Scientist: The target is bacterial isopentenyl-diphosphate delta-isomerase: MADISSRKVDHIELCAQRDVEYREGALFEDVQLVHDSLPELALDEVDPSTSLVGRRLRAPVLVTGMTGGVPEAATINRAIAVVVEDLGLGMGLGSQRPMWVDPNVAYSYQLRAQAPTALILGNIGVVQARDASLESLRELVDAIGADALCVHLNPAQEMAQPGGDRDFRGCLATIGRLVSDLGVPIVVKETGCGLSPAVVERLSQVGVEAFDVSGAGGTTWVGVEELRGDAHSRPVAAAFREWGIPTAAILLGLRGANHTLIASGGIRSGLDVAKAVALGARLAGLALPVLRAFKSGGREGVHAKLSEIVMALKTAMLLTGSRDLESLSRARLHCGERLQSWARSLSR

The starting minibinder is: GMTIDEALEELEKLIEENKDKPPGELDSKIVKFIMKYAEEMEKEGATREEKMEFFIRAEELLKKHGVLDVDFFEFIFILMLVFFF

Predicted starting complex, target first:
């Protein structure tokens, strides 16, 4: 009696307490763009276009697709890719490790038939890259026609995983070697805890020019690992579920440092995209809003959602008098005290 | 609709019936089953607690049968996040 009742109550309480999104958010609510009542622009003069690694984008939006490995992933990724191509946006893939282990699933990452001109970013973990030959890494990029390889850093998630990687030595040297010798542009990214300004600076010293800061505010992958853990690992993962640097705080801490930044982590709207650009981002990345739009309305749902995001961005540009993204990057901001306090802790 | 217990029994049966097939075929069948049951739970107004119970117990079942590839679990989790929550 007590054993059955106690186990069921504990299980129900764990389920009720589990939330895989950050509770504190990305702190974009602490960013306000200063309104311009006399913008002196027509909406059709607003130009949100940009570029990354030699690809032009009609708006500074990057969609993070799913990791491949099954036909259903290919279906989702290809639906997103068609829309991304139509709207002139970019797409970043999830980890390509599955196609590396099993070349027969490479089709689930191959999107150039749907997106012949869109920006496409590949993806591999730094620990896998450390242990790989340059030739195998070039094959990952070539096989999908990617414009650049994202190399992701995820030590907090790995530490929360039973059986995850525990040895992160040699990663900076690995990235330096890839920048120098791979022959493909490199983007270094986090997976939800954020690239601090200090880490960005160290990476820039080995030649990295582009970064996806991937801050706290969206999915907490440590919290995801808590769900997957056992009785021994769950309390440790729970202690770190809110670990990470809010996305807006990273951007504010890097403002003026002249890096090419992608802002991911807690981007939920076109207004958030505008705020990220105003804080210095070149592009903003988002995943869950697009995947939810796919669930509710398929390809047409994705198109409607991304069109809404672009229009909200253009609206924010108009209402700040910003005719292009360079102007938006210089727009006046009001930053709340929580955000400013965080940025000061990042020490400039 | 199926109860959580019935859904888990059906998932286990699906794994057992397909254990000798190429790995990608089993993975696809698991994904299809989870997506279908998630839609049923949503239509019937399942609570957050019920959705999480299915997720946890399904993961335990997959571990029991050796379906533990990290990348496949990431994909399953994203599906559950999108379809359950």

Colleague: All structures and binding changes here are computed predictions, not observations.

Scientist: What does G24->E do in the binder's second helix?

Colleague: Predicted affinity rises, making this the best design so far. The start has no reliable placement, whereas E24 rests against target P71, V105 and Y107 and hydrogen-bonds to Y107. Glutamate probably supplies an anchor that glycine cannot.

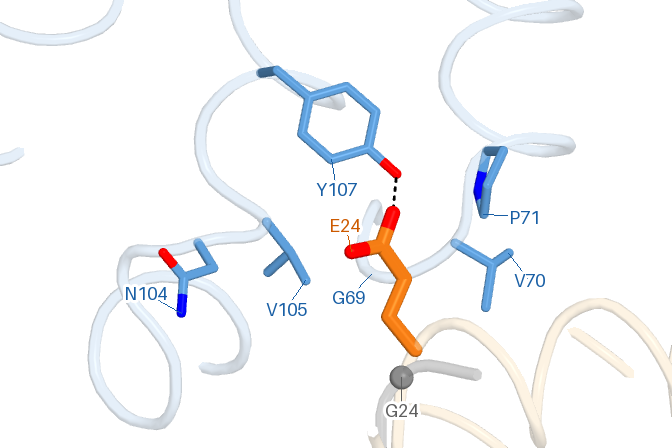
G24->E near target P71, V105 and Y107, with the old side chain gray, the new one orange and target residues blue. Throughout, dashed lines are the polar contacts of just the one model drawn; the description keeps to bonds found in a majority of the models.

Scientist: From there, what about E24->A, with F55->I in helix 3?

Colleague: Predicted affinity falls sharply, and the binding position becomes uncertain. F55 had no lasting target contact, so shortening E24 is a plausible cause, though F55->I could disturb the binder's fold.

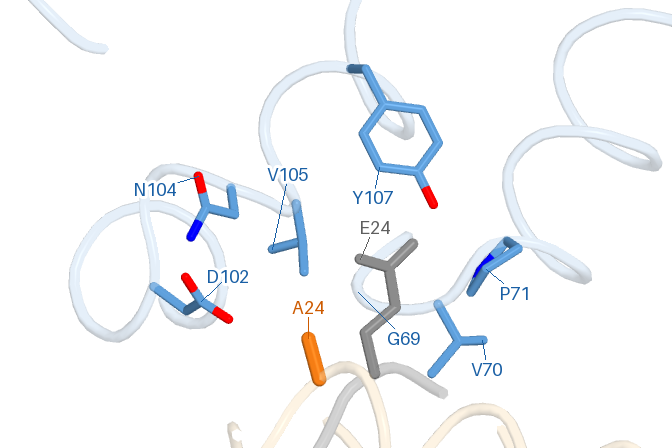
E24->A beside target P71, V105 and Y107.

Scientist: And K32->R in helix 2, with R48->L and I56->R in helix 3?

Colleague: This mutant is expected to be a weaker binder. It shifts, and R32 only grazes target E72. Leucine loses R48's hydrogen bonds to the target backbone at A16 and R18. Position 56 leaves target C15 and brings a positive charge near target R234, possibly causing repulsion.

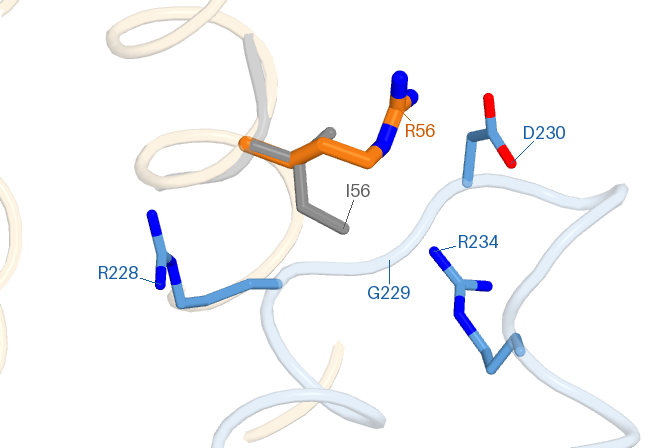
I56->R near target R228 and R234, with the old binder overlaid on the new pose.

Scientist: What happens with E24->F alone?

Colleague: It is far less likely to bind, by the model, and finds no convincing position. Phenylalanine cannot hydrogen-bond to target Y107 and may be too bulky here.

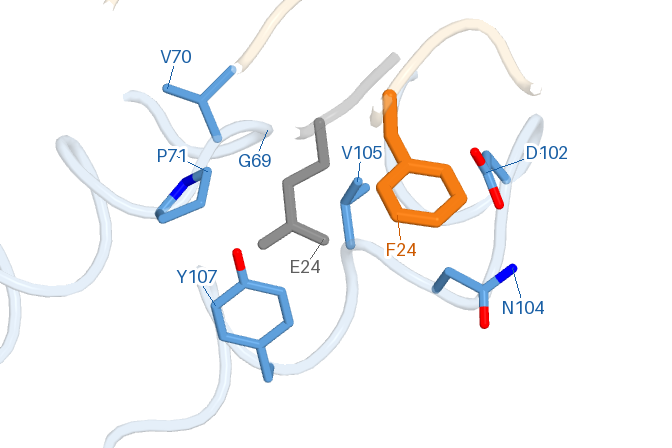
E24->F beside target P71, V105 and Y107.

Scientist: How about E24->V, with M52->A in helix 3 and F77->V in helix 4?

Colleague: Predicted affinity is about unchanged, so the G24->E mutant stays in front. V24 still touches target V105, position 52 moves from target C15 to A16, and V77 retains only target V224. The hydrogen bond to target Y107 seems dispensable, at least in this combination.

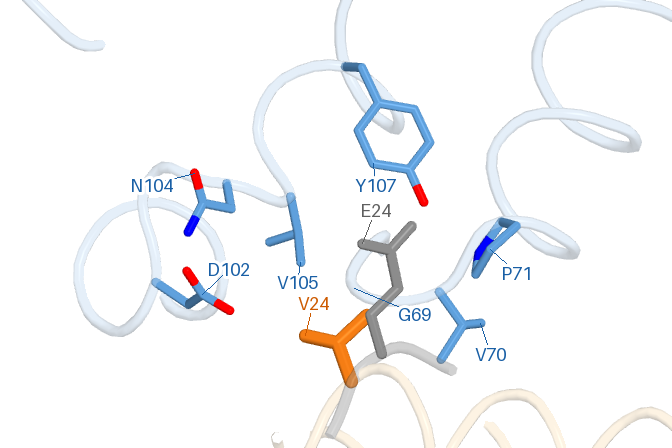
E24->V near target V105 and Y107.

Scientist: And I56->V by itself?

Colleague: The modelled interface deteriorates. Valine, one carbon shorter, loses contact with target C15, and binder R48 loses its hydrogen bond to target R18. Reach appears to matter at 56.

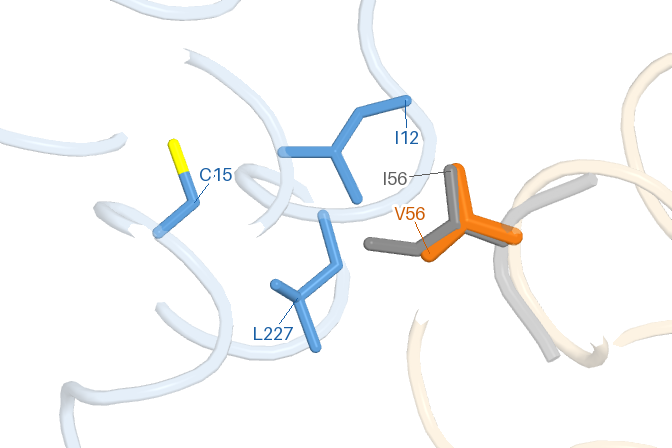
I56->V near target I12, C15 and L227.

Scientist: What about S28->K, E49->L and F77->W, across helices 2 to 4?

Colleague: Predicted affinity is much lower, with no dependable docking. S28 had hydrogen-bonded to target E72, E49 touched target A16, and F77 lay against target V20, W221, V224 and L227. Lysine or tryptophan may crowd these sites, but no single replacement can be blamed.

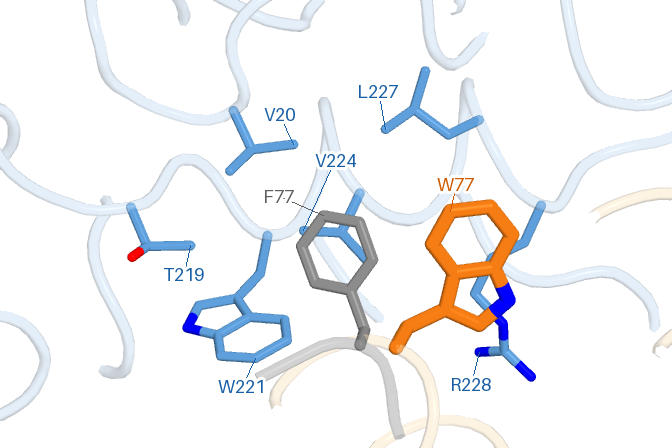
F77->W among target V20, W221, V224 and L227.

Scientist: What does F83->Q do, late in helix 4?

Colleague: Predicted affinity falls steeply, leaving the placement unresolved. The ring had leaned on target K295, and glutamine probably covers that lysine's hydrocarbon stem less well.

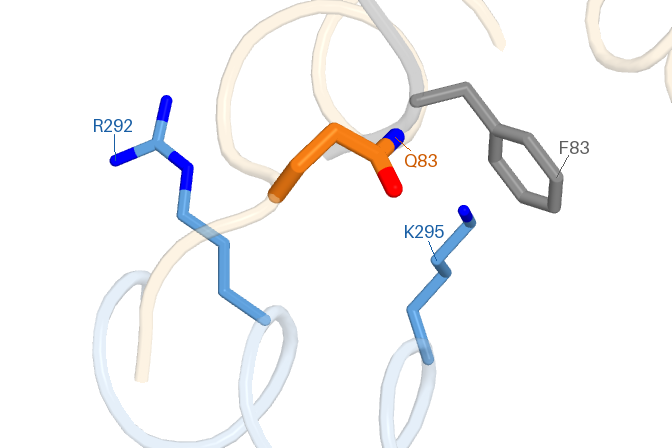
F83->Q near target R292 and K295, with the mutant overlaid on the earlier pose.

Scientist: And next door, V82->E?

Colleague: A much weaker binder is expected, again without a clear position. Valine sat against target L291, R292 and K295. Despite those positive neighbours, the site seems to need nonpolar packing, and burying a carboxylate is costly.

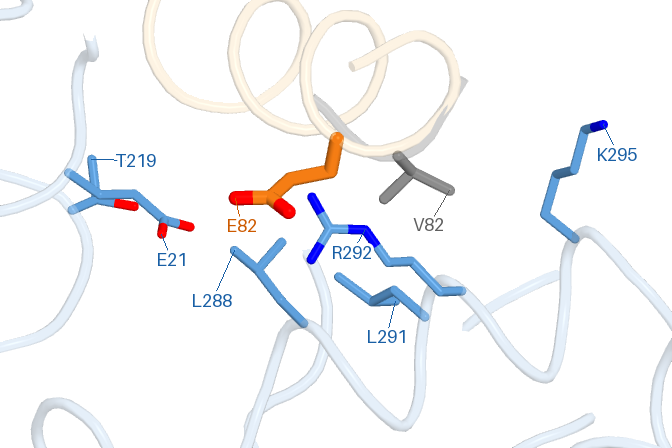
V82->E near target L291, R292 and K295, with the mutant overlaid on the earlier pose.

Scientist: Suppose I56->W comes with F73->T and F83->E in helix 4?

Colleague: By the model, binding is far less likely, and no trustworthy arrangement emerges. The original residues touched target C15, V224 with R228, and K295, respectively. Extra bulk at 56 or either lost ring could be responsible.

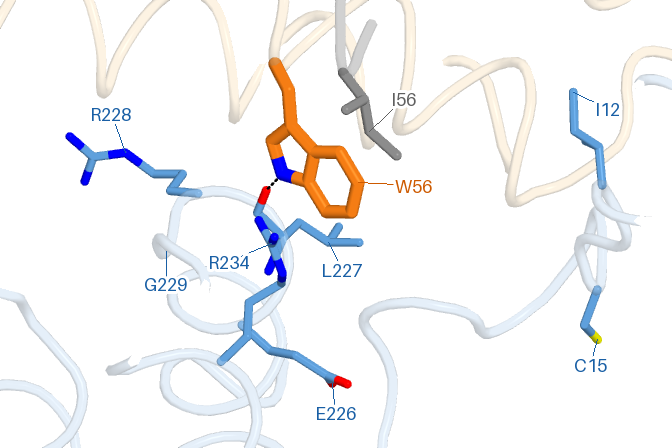
I56->W near target C15, L227 and R228.

Scientist: What about D27->K in helix 2?

Colleague: Predicted affinity rises greatly, and K27 joins E24 in the best design so far. Aspartate only brushed target V70, while lysine settles against it, probably thanks to its longer hydrocarbon chain. Binder R48 also gains contact with target A16. These modest changes do not fully explain so large a gain.

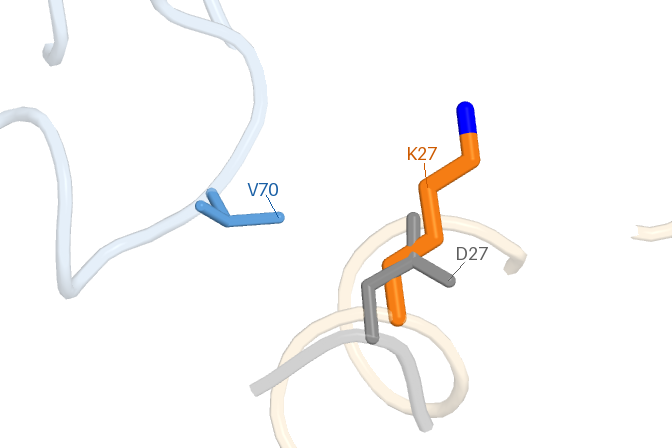
D27->K beside target V70.

Scientist: On that background, how do F75->W and L81->Y fare in helix 4?

Colleague: Predicted affinity is lower. W75 gains a hydrogen bond to target T67 but loses target M66, while Y81 bonds to target D19 and E21 but leaves L288. Binder I78 also loses target M66. The new polar contacts apparently fail to repay the lost hydrophobic packing.

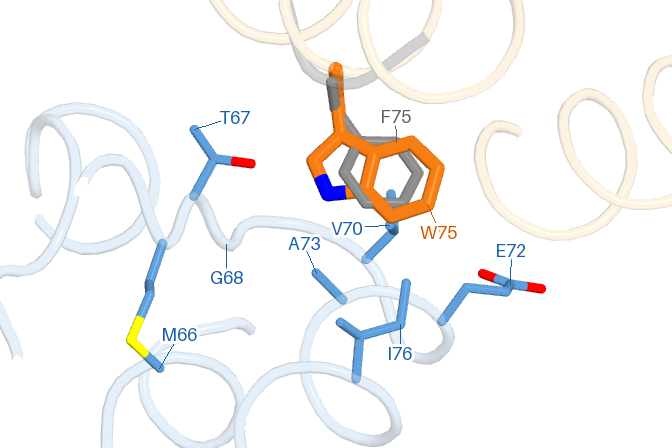
F75->W among target M66, T67, V70 and A73.

Scientist: And F77->V paired with F83->Y?

Colleague: The modelled interface improves, so both carry forward. V77 keeps target W221 and V224 while giving up V20 and L227, and Y83 preserves the ring contact with target K295. The contacts offer no clear reason for the gain, and neither replacement is isolated.

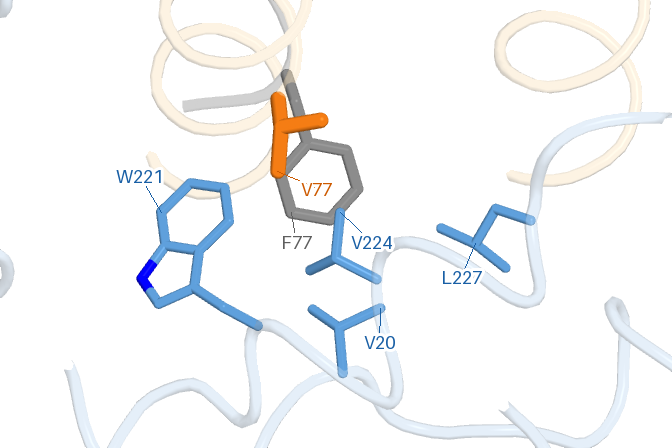
F77->V among target V20, W221, V224 and L227.

Scientist: What follows from R48->M, with I78->F in helix 4?

Colleague: Predicted affinity falls. Methionine loses the hydrogen bond to target R18's backbone. F78 keeps target M66 and W221 and adds L288 and L291, but binder M52 and E53 lose contacts. A looser helix 3 may outweigh the extra packing.

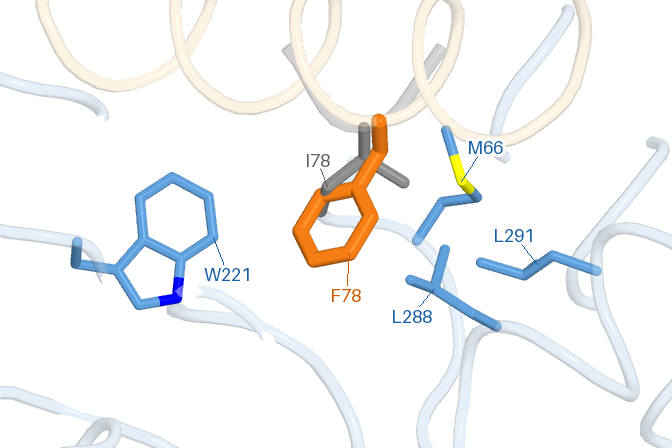
I78->F among target M66, W221, L288 and L291.

Scientist: How about E59->I in helix 3, with F84->L and F85->D at the C-terminus?

Colleague: This mutant is expected to be a stronger binder and becomes the best design so far. Position 59 trades a salt bridge with target R228 for hydrophobic contact with L227. D85 forms a salt bridge with target R292, which L84 merely skims, and binder R48 now pairs with target D19. Any of these could contribute.

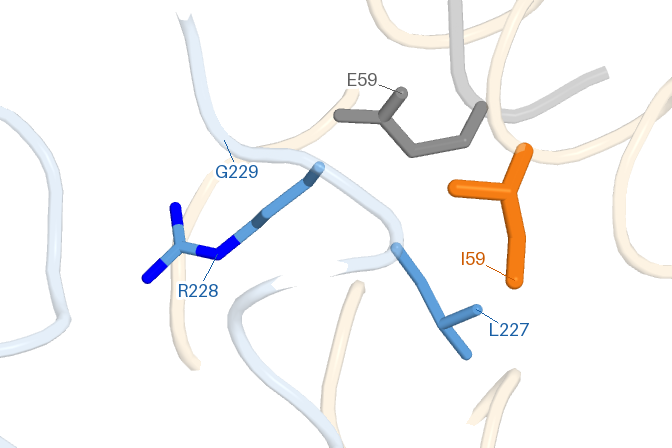
E59->I beside target L227, R228 and G229.

Scientist: And R57->S in helix 3?

Colleague: Predicted affinity holds roughly steady, so R57 stays. Serine hydrogen-bonds to target H11 where arginine lay against it, apparently an even exchange.

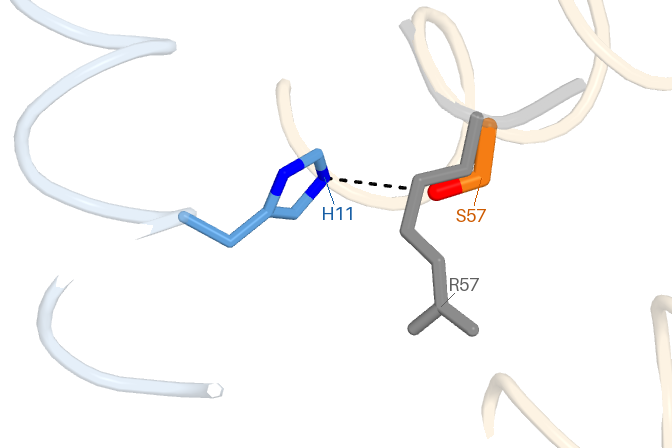
R57->S beside target H11.

Scientist: Which design is best overall?

Colleague: The one combining G24->E, D27->K, E59->I, F77->V, F83->Y, F84->L and F85->D, with predicted affinity far higher than the start's: GMTIDEALEELEKLIEENKDKPPEELKSKIVKFIMKYAEEMEKEGATREEKMEFFIRAIELLKKHGVLDVDFFEFIVILMLVYLD

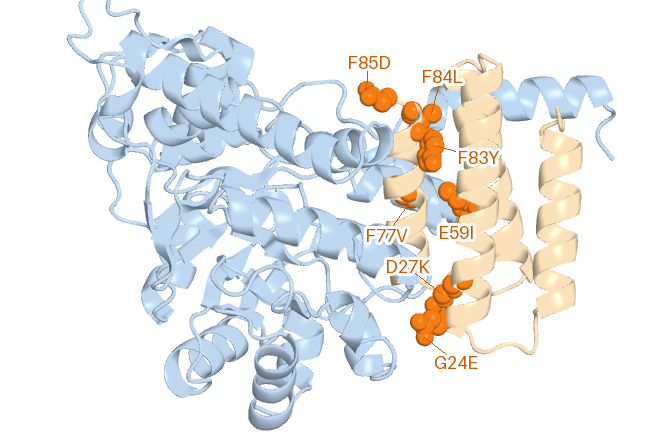
The final complex, with the target pale blue, the binder pale orange and side chains that differ from the start as orange spheres.

Scientist: So what does this target want from a binder?

Colleague: The predictions favor a hydrophobic face on helix 4. Binder F73 and V77 cover target V224, F75 and I78 meet target M66, and L81 and V82 reach target L288 and L291, respectively. An aromatic ring at 83 suits target K295.

On helix 2, they favor lysine at 27 against target V70 and glutamate at 24 beside target V105 and Y107, although valine at 24 is tolerated in one combination. On helix 3, isoleucine at 56 reaches target C15. Binder I59 against target L227, and the salt bridges from binder R48 and D85, have support only from combined replacements. Position 57 accepts arginine or serine.

The predictions argue against glycine or phenylalanine at 24, valine at 56, glutamate at 82 and glutamine at 83. Less directly, they discourage bulk or positive charge at 56, and trading helix 4's hydrophobic contacts for hydrogen bonds.